Target, the zinc chelation protein SecC from Acinetobacter: MKLIDMLNNIDTLLLSNSTNESHYKVALEEVSKLLENIQEQGDEDLSNFLWKLKTILIIKDRYIKTFFLLKDKKHYEAWVLLERIEIDISFLEKNVDEDFIKKYKLDFYKEIVESWQSLFPYKIFFSIGATIKQYTCSICGHVIRPRNKCIHKKGKLYNGKLCVHVADGGCELKEISMVKNPVQKSCIPMLDYDYSAVDFISERLQSPFDYWKPFKTKKLIDRSEFNTVDENDMCPCKESKKIFKECCFNKEKIEFPHIHIHFSKSPPSNLATSLIKIGRKL

Starting design, a 66-residue minibinder: MEKPIKVPLGGLPATLENFDEMTEVVKQKFIESQSSKVSPKELAAYLVMVERAMLRFKEVNFLGRP

Here is the predicted structure of the unmutated complex.
Amino acid sequence: MKLIDMLNNIDTLLLSNSTNESHYKVALEEVSKLLENIQEQGDEDLSNFLWKLKTILIIKDRYIKTFFLLKDKKHYEAWVLLERIEIDISFLEKNVDEDFIKKYKLDFYKEIVESWQSLFPYKIFFSIGATIKQYTCSICGHVIRPRNKCIHKKGKLYNGKLCVHVADGGCELKEISMVKNPVQKSCIPMLDYDYSAVDFISERLQSPFDYWKPFKTKKLIDRSEFNTVDENDMCPCKESKKIFKECCFNKEKIEFPHIHIHFSKSPPSNLATSLIKIGRKL
Amino acid sequence: MEKPIKVPLGGLPATLENFDEMTEVVKQKFIESQSSKVSPKELAAYLVMVERAMLRFKEVNFLGRP
Repeated sequence: MKLIDMLNNIDTLLLSNSTNESHYKVALEEVSKLLENIQEQGDEDLSNFLWKLKTILIIKDRYIKTFFLLKDKKHYEAWVLLERIEIDISFLEKNVDEDFIKKYKLDFYKEIVESWQSLFPYKIFFSIGATIKQYTCSICGHVIRPRNKCIHKKGKLYNGKLCVHVADGGCELKEISMVKNPVQKSCIPMLDYDYSAVDFISERLQSPFDYWKPFKTKKLIDRSEFNTVDENDMCPCKESKKIFKECCFNKEKIEFPHIHIHFSKSPPSNLATSLIKIGRKL
Repeated sequence: MEKPIKVPLGGLPATLENFDEMTEVVKQKFIESQSSKVSPKELAAYLVMVERAMLRFKEVNFLGRP
């Protein structure tokens, strides 16, 4: 197959709405082999271009896989892929221009990944504290020191390879720590792994390429709608885990967390627009 | 907020070759530190995130992944 024909096939696939996983597998195998050959020839500009094509293929392929994992309620596997996609997007953005971003719809993948991540119940983040003895440049192997650095810039492409700093001397793991939200006395509901918001969206999407966006907001409901709730029962707001008397009983309006879902304009449905604004309260 | 969870690892030596083994050691140290302080359900949730943090650390620092 001629180079031009392969590049045209990849471009056609990238611009399509195809979800055929075997087509992405073949395209990734072909571009990877070509990138390796072009890197050996020392054609830096073509190597960098092929890396960009390979990277957007990886992003698209992984997002398609993520969508079907979400449909199958394989939440952790989808979460792992969402983070990998996010990271690939961040490095691709550093090495492409606005025309590339628009052509291959990189902003769509960035936005939709953030939207999915925002609905996951994982609110606790861990950090590894470590002492790393030395870093080396992934491009040239130079040991990185404050006064003795190589010419390469972290995150930039060189001959189809990203410059990263590698801890090849090992490390000492000092601690693992986390930042979490303040603990309410009676509940840590986010630790119950409530996937209902994610499942609500995945069950209603027909294509991985359908656009949607959640908006976290608040809904105020008149106190009078809860006149039948005893003051010693759990507060209807369910945010504080306090009894009604000690939380919202004396408020004029009771505040509930709420989420609105906005879908892209899929011509032609006004009825779909009204359904899109219905979301699961968080 | 009372206080953030901090689990000391004692300067546990890690390399690419032993990192998967060290991940299990870190998980065990987390269990020893936290199992009496949190419910079994909370502990299970935290261990998922510990494993993810260790995997991410390996990918960034040893595997040269972005």

All structures and outcomes below are a structural model's predictions, and none was verified by experiment.

## V7H+L9Y

The V7H+L9Y mutant was a poorer predicted binder than the starting design, which remained the incumbent. His7, in the binder's first strand, and Tyr9, in the following loop, preserved the backbone hydrogen bonds to target Ile176 and Lys174. Tyr9 even added packing on Ile176 and a hydrogen bond to the backbone of target Glu175, while binder Leu12 came off target Leu173. A polar histidine may suit the Ile176 surface less than valine does, but neither mutation was tested alone.

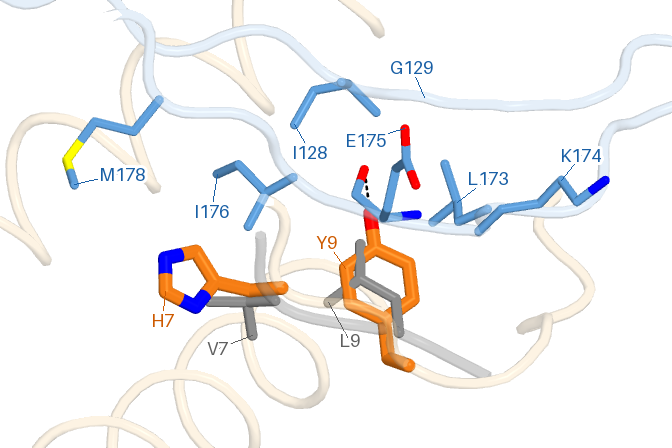
V7H+L9Y near target Leu173, Lys174, Glu175 and Ile176, with old side chains gray, new ones orange and target residues blue. Dashes in these pictures mark polar contacts in a single prediction; the discussion ignores those that don't recur across predictions.

## R52L

R52L, in the second helix, was predicted to be advantageous and was carried forward. Arg52 had formed a salt bridge with target Glu83, whereas leucine rested against target Ser186 and Cys187. Binder Met49 also reached Cys187, and binder Phe57 reached target Ile132. Close packing on this uncharged patch appeared to be worth more than the ion pair.

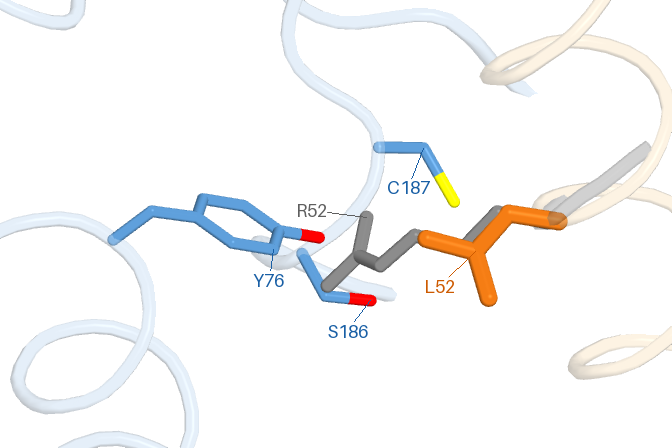
R52L beside target Tyr76, Ser186 and Cys187, with the old binder laid onto the new pose.

## P13E

With P13E, the modelled interaction got stronger, and this mutant became the incumbent. Pro13, in the second strand, had only grazed target Cys171, while glutamate formed a salt bridge with target Lys133. The gain could have come from that pairing or from removing proline, whose ring restricts the backbone and often fits poorly in a strand.

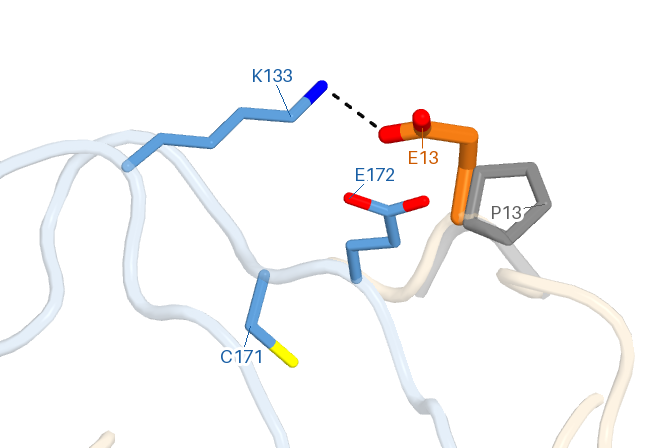
P13E with target Lys133, Cys171 and Glu172.

## P4L

P4L was expected to reduce affinity and was not adopted. In the first strand, Pro4 had lain against target Ile124. Leucine gave up that contact and merely brushed target Met178, so the larger hydrophobic side chain apparently found too little packing to repay the loss.

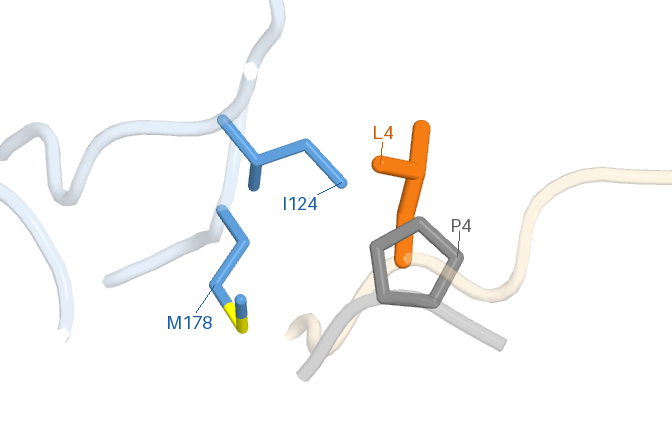
P4L with target Ile124 and Met178.

## E13S+R65I

The pair E13S+R65I was predicted to be neutral, leaving the incumbent in place. Ser13 lost the salt bridge to target Lys133. In the binder's C-terminal loop, Ile65 removed a positive charge from beside target Arg84 but made no lasting contact. The effects may have cancelled, or neither mattered much and the earlier gain at position 13 came mainly from losing proline.

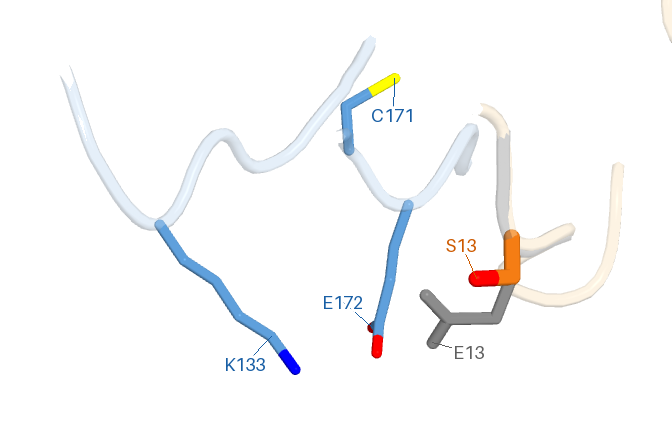
E13S with target Lys133, Cys171 and Glu172.

## M49Y+R65I

M49Y+R65I was predicted to be severely damaging. Met49, in the second helix, had nestled among target Phe126, Cys187, Ile188 and Met190, and tyrosine retained only Met190. Nearby, binder Leu52 lost its hold on target Ser186 and Cys187. Ile65 again found no steady partner. Since R65I had been part of a neutral pair, tyrosine was the likelier cause, its rigid ring perhaps unable to fit where flexible methionine had.

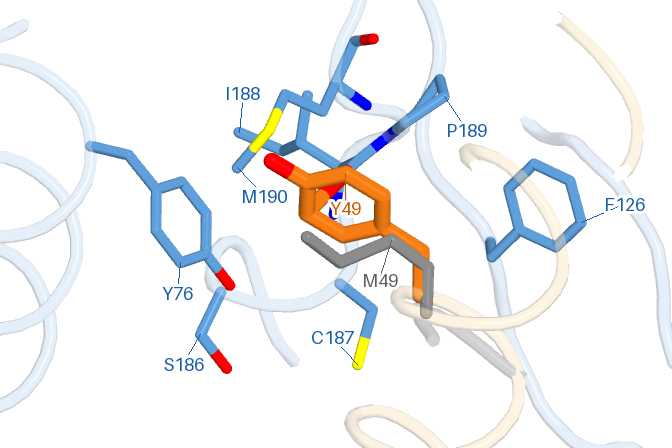
M49Y among target Phe126, Ser186, Cys187, Ile188 and Met190.

## K6R

K6R was predicted to be tolerated, with no advantage over the incumbent. At this first-strand position, arginine reproduced lysine's salt bridge to target Glu175 and its packing against target Glu175 and Ser177. Either long, positive side chain seemed to serve, and lysine stayed.

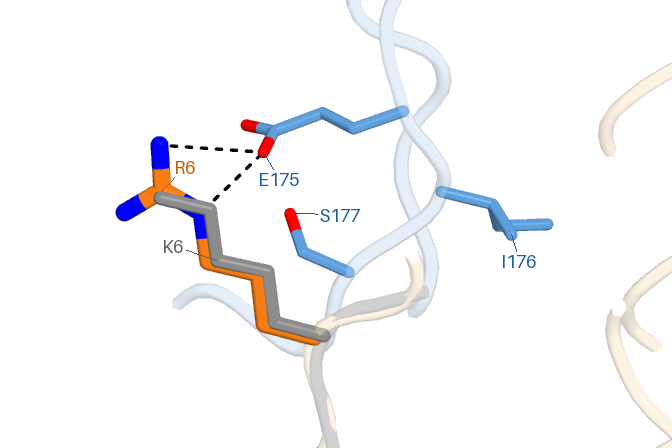
K6R alongside target Glu175, Ile176 and Ser177.

## L9N+F57I

L9N+F57I gave a far poorer predicted binder, which could not be placed reliably on the target. In the incumbent, Leu9 lay along target Leu173, Lys174 and Glu175, while Phe57, in the second helix, covered target Ile128, Ala130, Cys171 and Leu173. A polar asparagine and a smaller, branched isoleucine plausibly weakened both patches of packing, but there were no trustworthy new contacts to confirm this or to divide the blame.

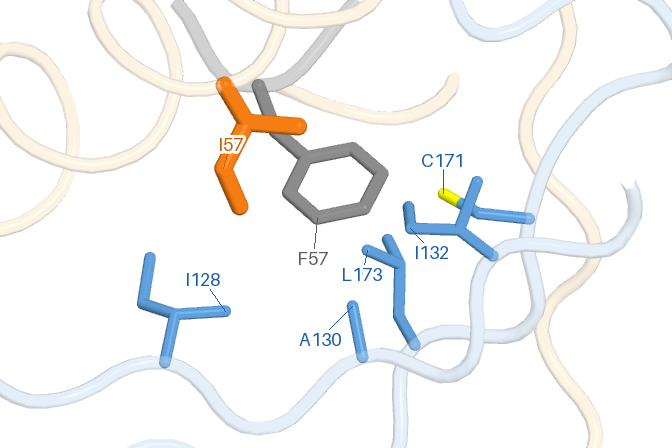
F57I with target Ile128, Ala130, Ile132, Cys171 and Leu173.

## G11H+G64Y

The modelled interaction got weaker with G11H+G64Y, and the binder shifted on the target. Gly11, in the second strand, had made a backbone hydrogen bond to target Leu173, which histidine exchanged for packing on target Glu172. Tyr64, in the C-terminal loop, leaned on target Val164, which glycine had hardly reached. Although binder Val26 and Ala45 gained contacts, binder Leu12, Tyr46 and Met49 lost some. Disturbed strand pairing was a reasonable explanation, though the mutations were not separated.

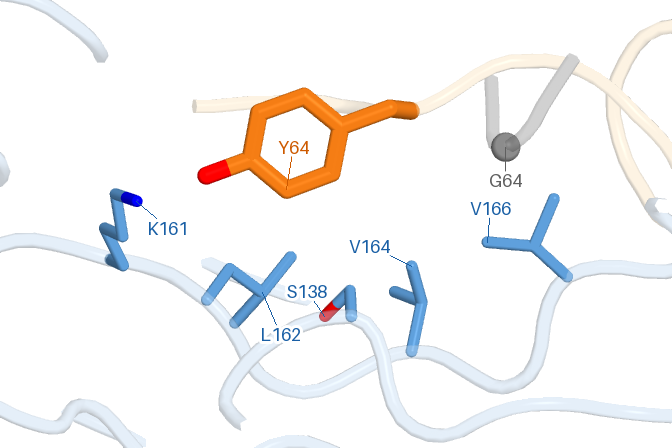
G64Y near target Leu162, Val164 and Val166.

## F30L+F57Q

F30L+F57Q was expected to reduce affinity sharply. In the first helix, Phe30 had met target Phe126, whereas leucine contacted target Ile176. Gln57 only skimmed the nonpolar surface around target Ile128, Ala130 and Leu173, a poor chemical match for an amide. Both mutants lacking Phe57 had fared very badly, suggesting that this ring mattered, although each carried another mutation that could have contributed.

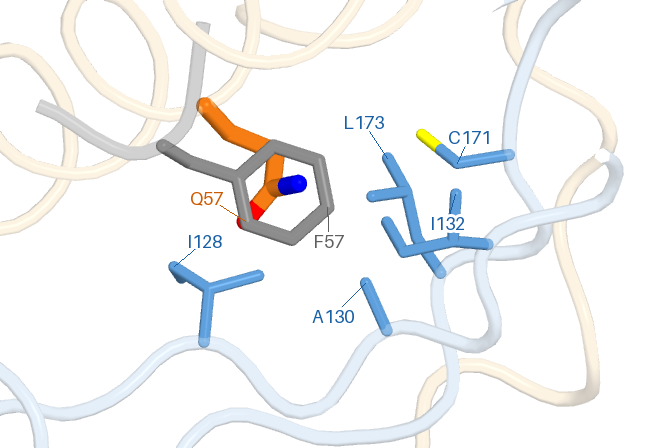
F57Q facing target Ile128, Ala130, Ile132, Cys171 and Leu173.

## P4L+M49G

P4L+M49G was predicted to be beneficial, and both mutations entered the incumbent. This time Leu4 replaced proline's contact on target Ile124 with a backbone hydrogen bond to target Met178 and packing on Met178 and Lys180. Gly49 kept only glancing contact with the site methionine had filled. Elsewhere, binder Leu9 and Val26 reached target Ile176, and binder Lys41 formed a salt bridge with target Asp192.

Because P4L alone had been unfavorable, the gain depended on M49G, by itself or in combination. Removing the side chain may have let the helix settle closer to the target loop, consistent with the backbone hydrogen bond between binder Ala45 and target Met190 in this design.

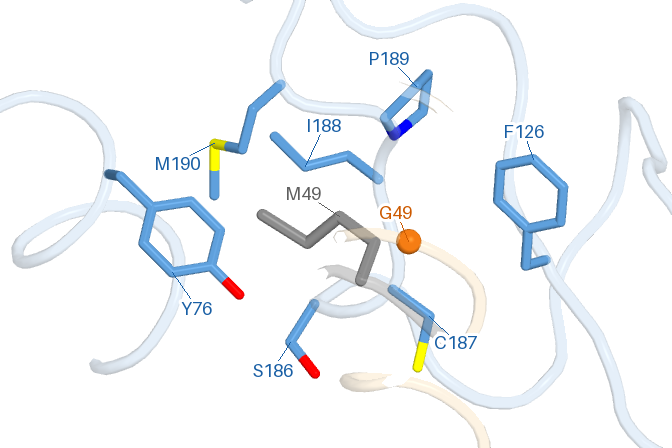
M49G among target Phe126, Cys187, Ile188, Pro189 and Met190.

## K3E+E13I

K3E+E13I left the modelled interaction about as strong as before and was not kept. In the N-terminal loop, Glu3 lost lysine's salt bridge to target Glu175 and its contact with target Ser177, which binder Lys6 picked up. Ile13 traded the salt bridge with target Lys133 for packing on target Glu172, whose negative charge had been close to Glu13. Both salt bridges therefore looked replaceable.

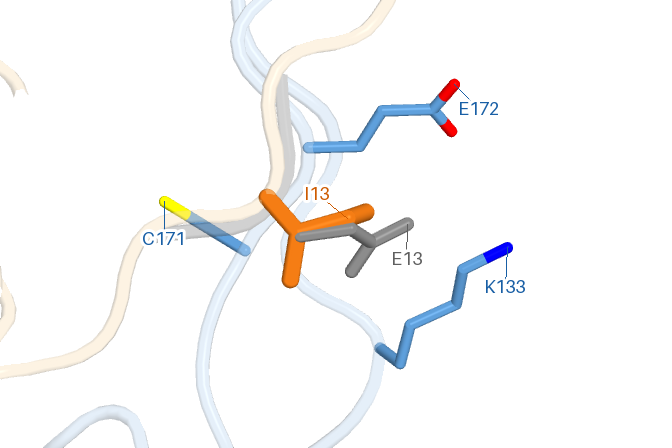
E13I with target Lys133, Cys171 and Glu172.

## K3Y+G49N

The K3Y+G49N combination was predicted to be strongly deleterious. Tyr3 stayed on target Ser177 without the salt bridge to Glu175. Asn49 pressed against target Phe126, while binder Ala45 lost its backbone hydrogen bond to target Met190 and its packing on Leu191. As the previous mutant had tolerated losing Lys3, suspicion fell on Asn49, which may have put a polar group in a nonpolar site and propped the helix away from the loop.

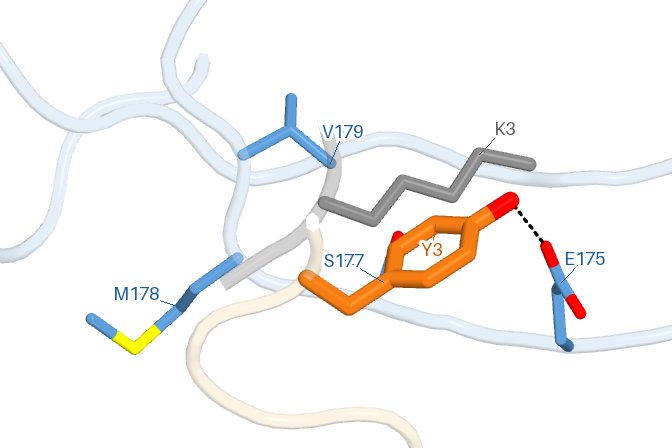
K3Y near target Glu175, Ser177, Met178 and Val179.

## L9R

L9R made a poorer predicted binder than the incumbent. Arginine kept the backbone hydrogen bond and packing with target Lys174 but lost leucine's contacts with target Leu173, Glu175 and Ile176. The backbone bond from binder Gly11 to Leu173 also disappeared. This single mutation gave the clearest sign that leucine's compact, nonpolar side chain helped seat the neighboring strand.

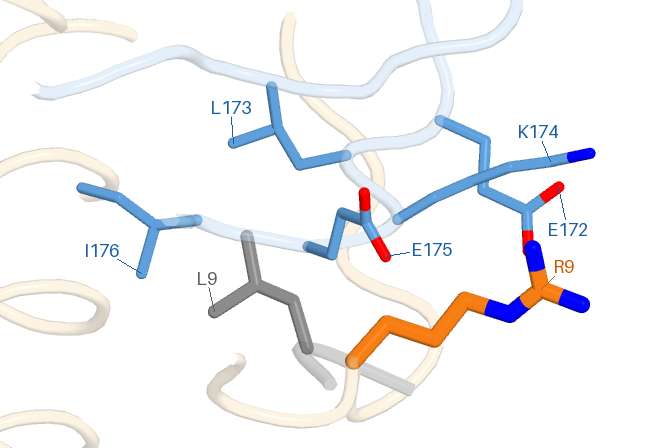
L9R along target Leu173, Lys174, Glu175 and Ile176.

## T15G

No real change in affinity was expected from T15G, and threonine was retained. Both residues at this loop position scarcely met target Gly170, so the side chain probably contributed little to the interface.

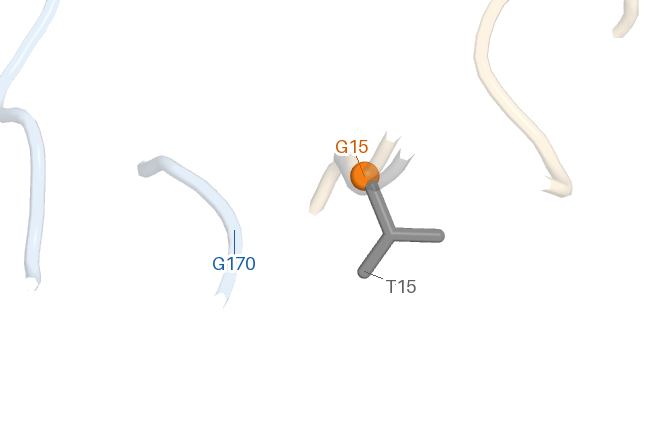
T15G next to target Gly170.

## P66F

P66F, at the binder's C-terminus, was predicted to be neutral, and the incumbent stood. Phenylalanine kept proline's contacts with target Phe91 and Val164 and added Ile87, while binder Phe57 slipped off target Leu173. The gain and loss may have balanced, or extra packing at a chain end may have counted for little.

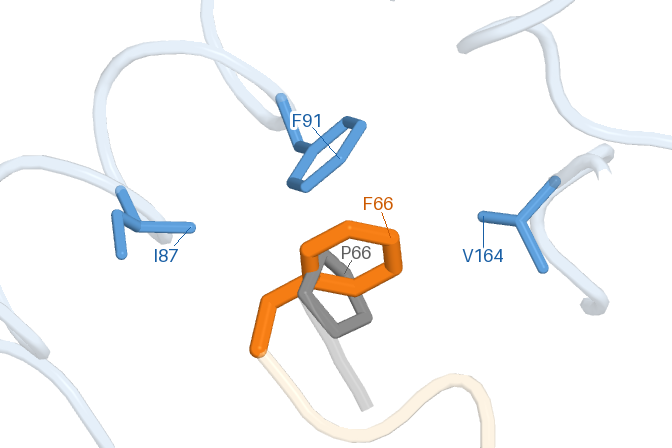
P66F with target Ile87, Phe91 and Val164.

## The resulting design

The best design carried P4L+P13E+M49G+R52L. It was a far better predicted binder than the starting design, and its interface was modelled with confidence.

Final sequence: MEKLIKVPLGGLEATLENFDEMTEVVKQKFIESQSSKVSPKELAAYLVGVELAMLRFKEVNFLGRP

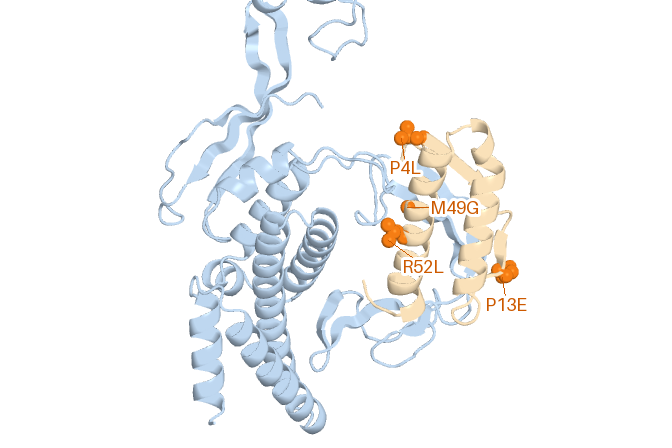
The final complex, with the target pale blue, the binder pale orange and side chains that differ from the start as orange spheres.

## What the target wants

The predictions favored a binder that paired its backbone with the target strand from Cys171 to Met178, here through binder positions 4, 5, 7, 9, 11, 12 and 14. Leucine was preferred at position 9, where mutants carrying tyrosine, asparagine or arginine all lost ground. Val7 and Gly11 looked worth keeping, though that evidence came from double mutants. Position 13 accepted glutamate, serine or isoleucine, so avoiding proline may have mattered more than charge.

On the binder's helices, the predictions favored nonpolar packing: Phe57 over target Ile128 and Leu173, Phe30 against target Phe126, and leucine over arginine at position 52 beside target Cys187. Glycine did best at binder position 49, in company with Leu4, which was unfavorable without it. Changes at binder positions 6, 15 and 66 made little difference. The mutations to avoid, on these predictions, were those that disturbed strand pairing, removed the ring of Phe57, or placed tyrosine or asparagine at position 49.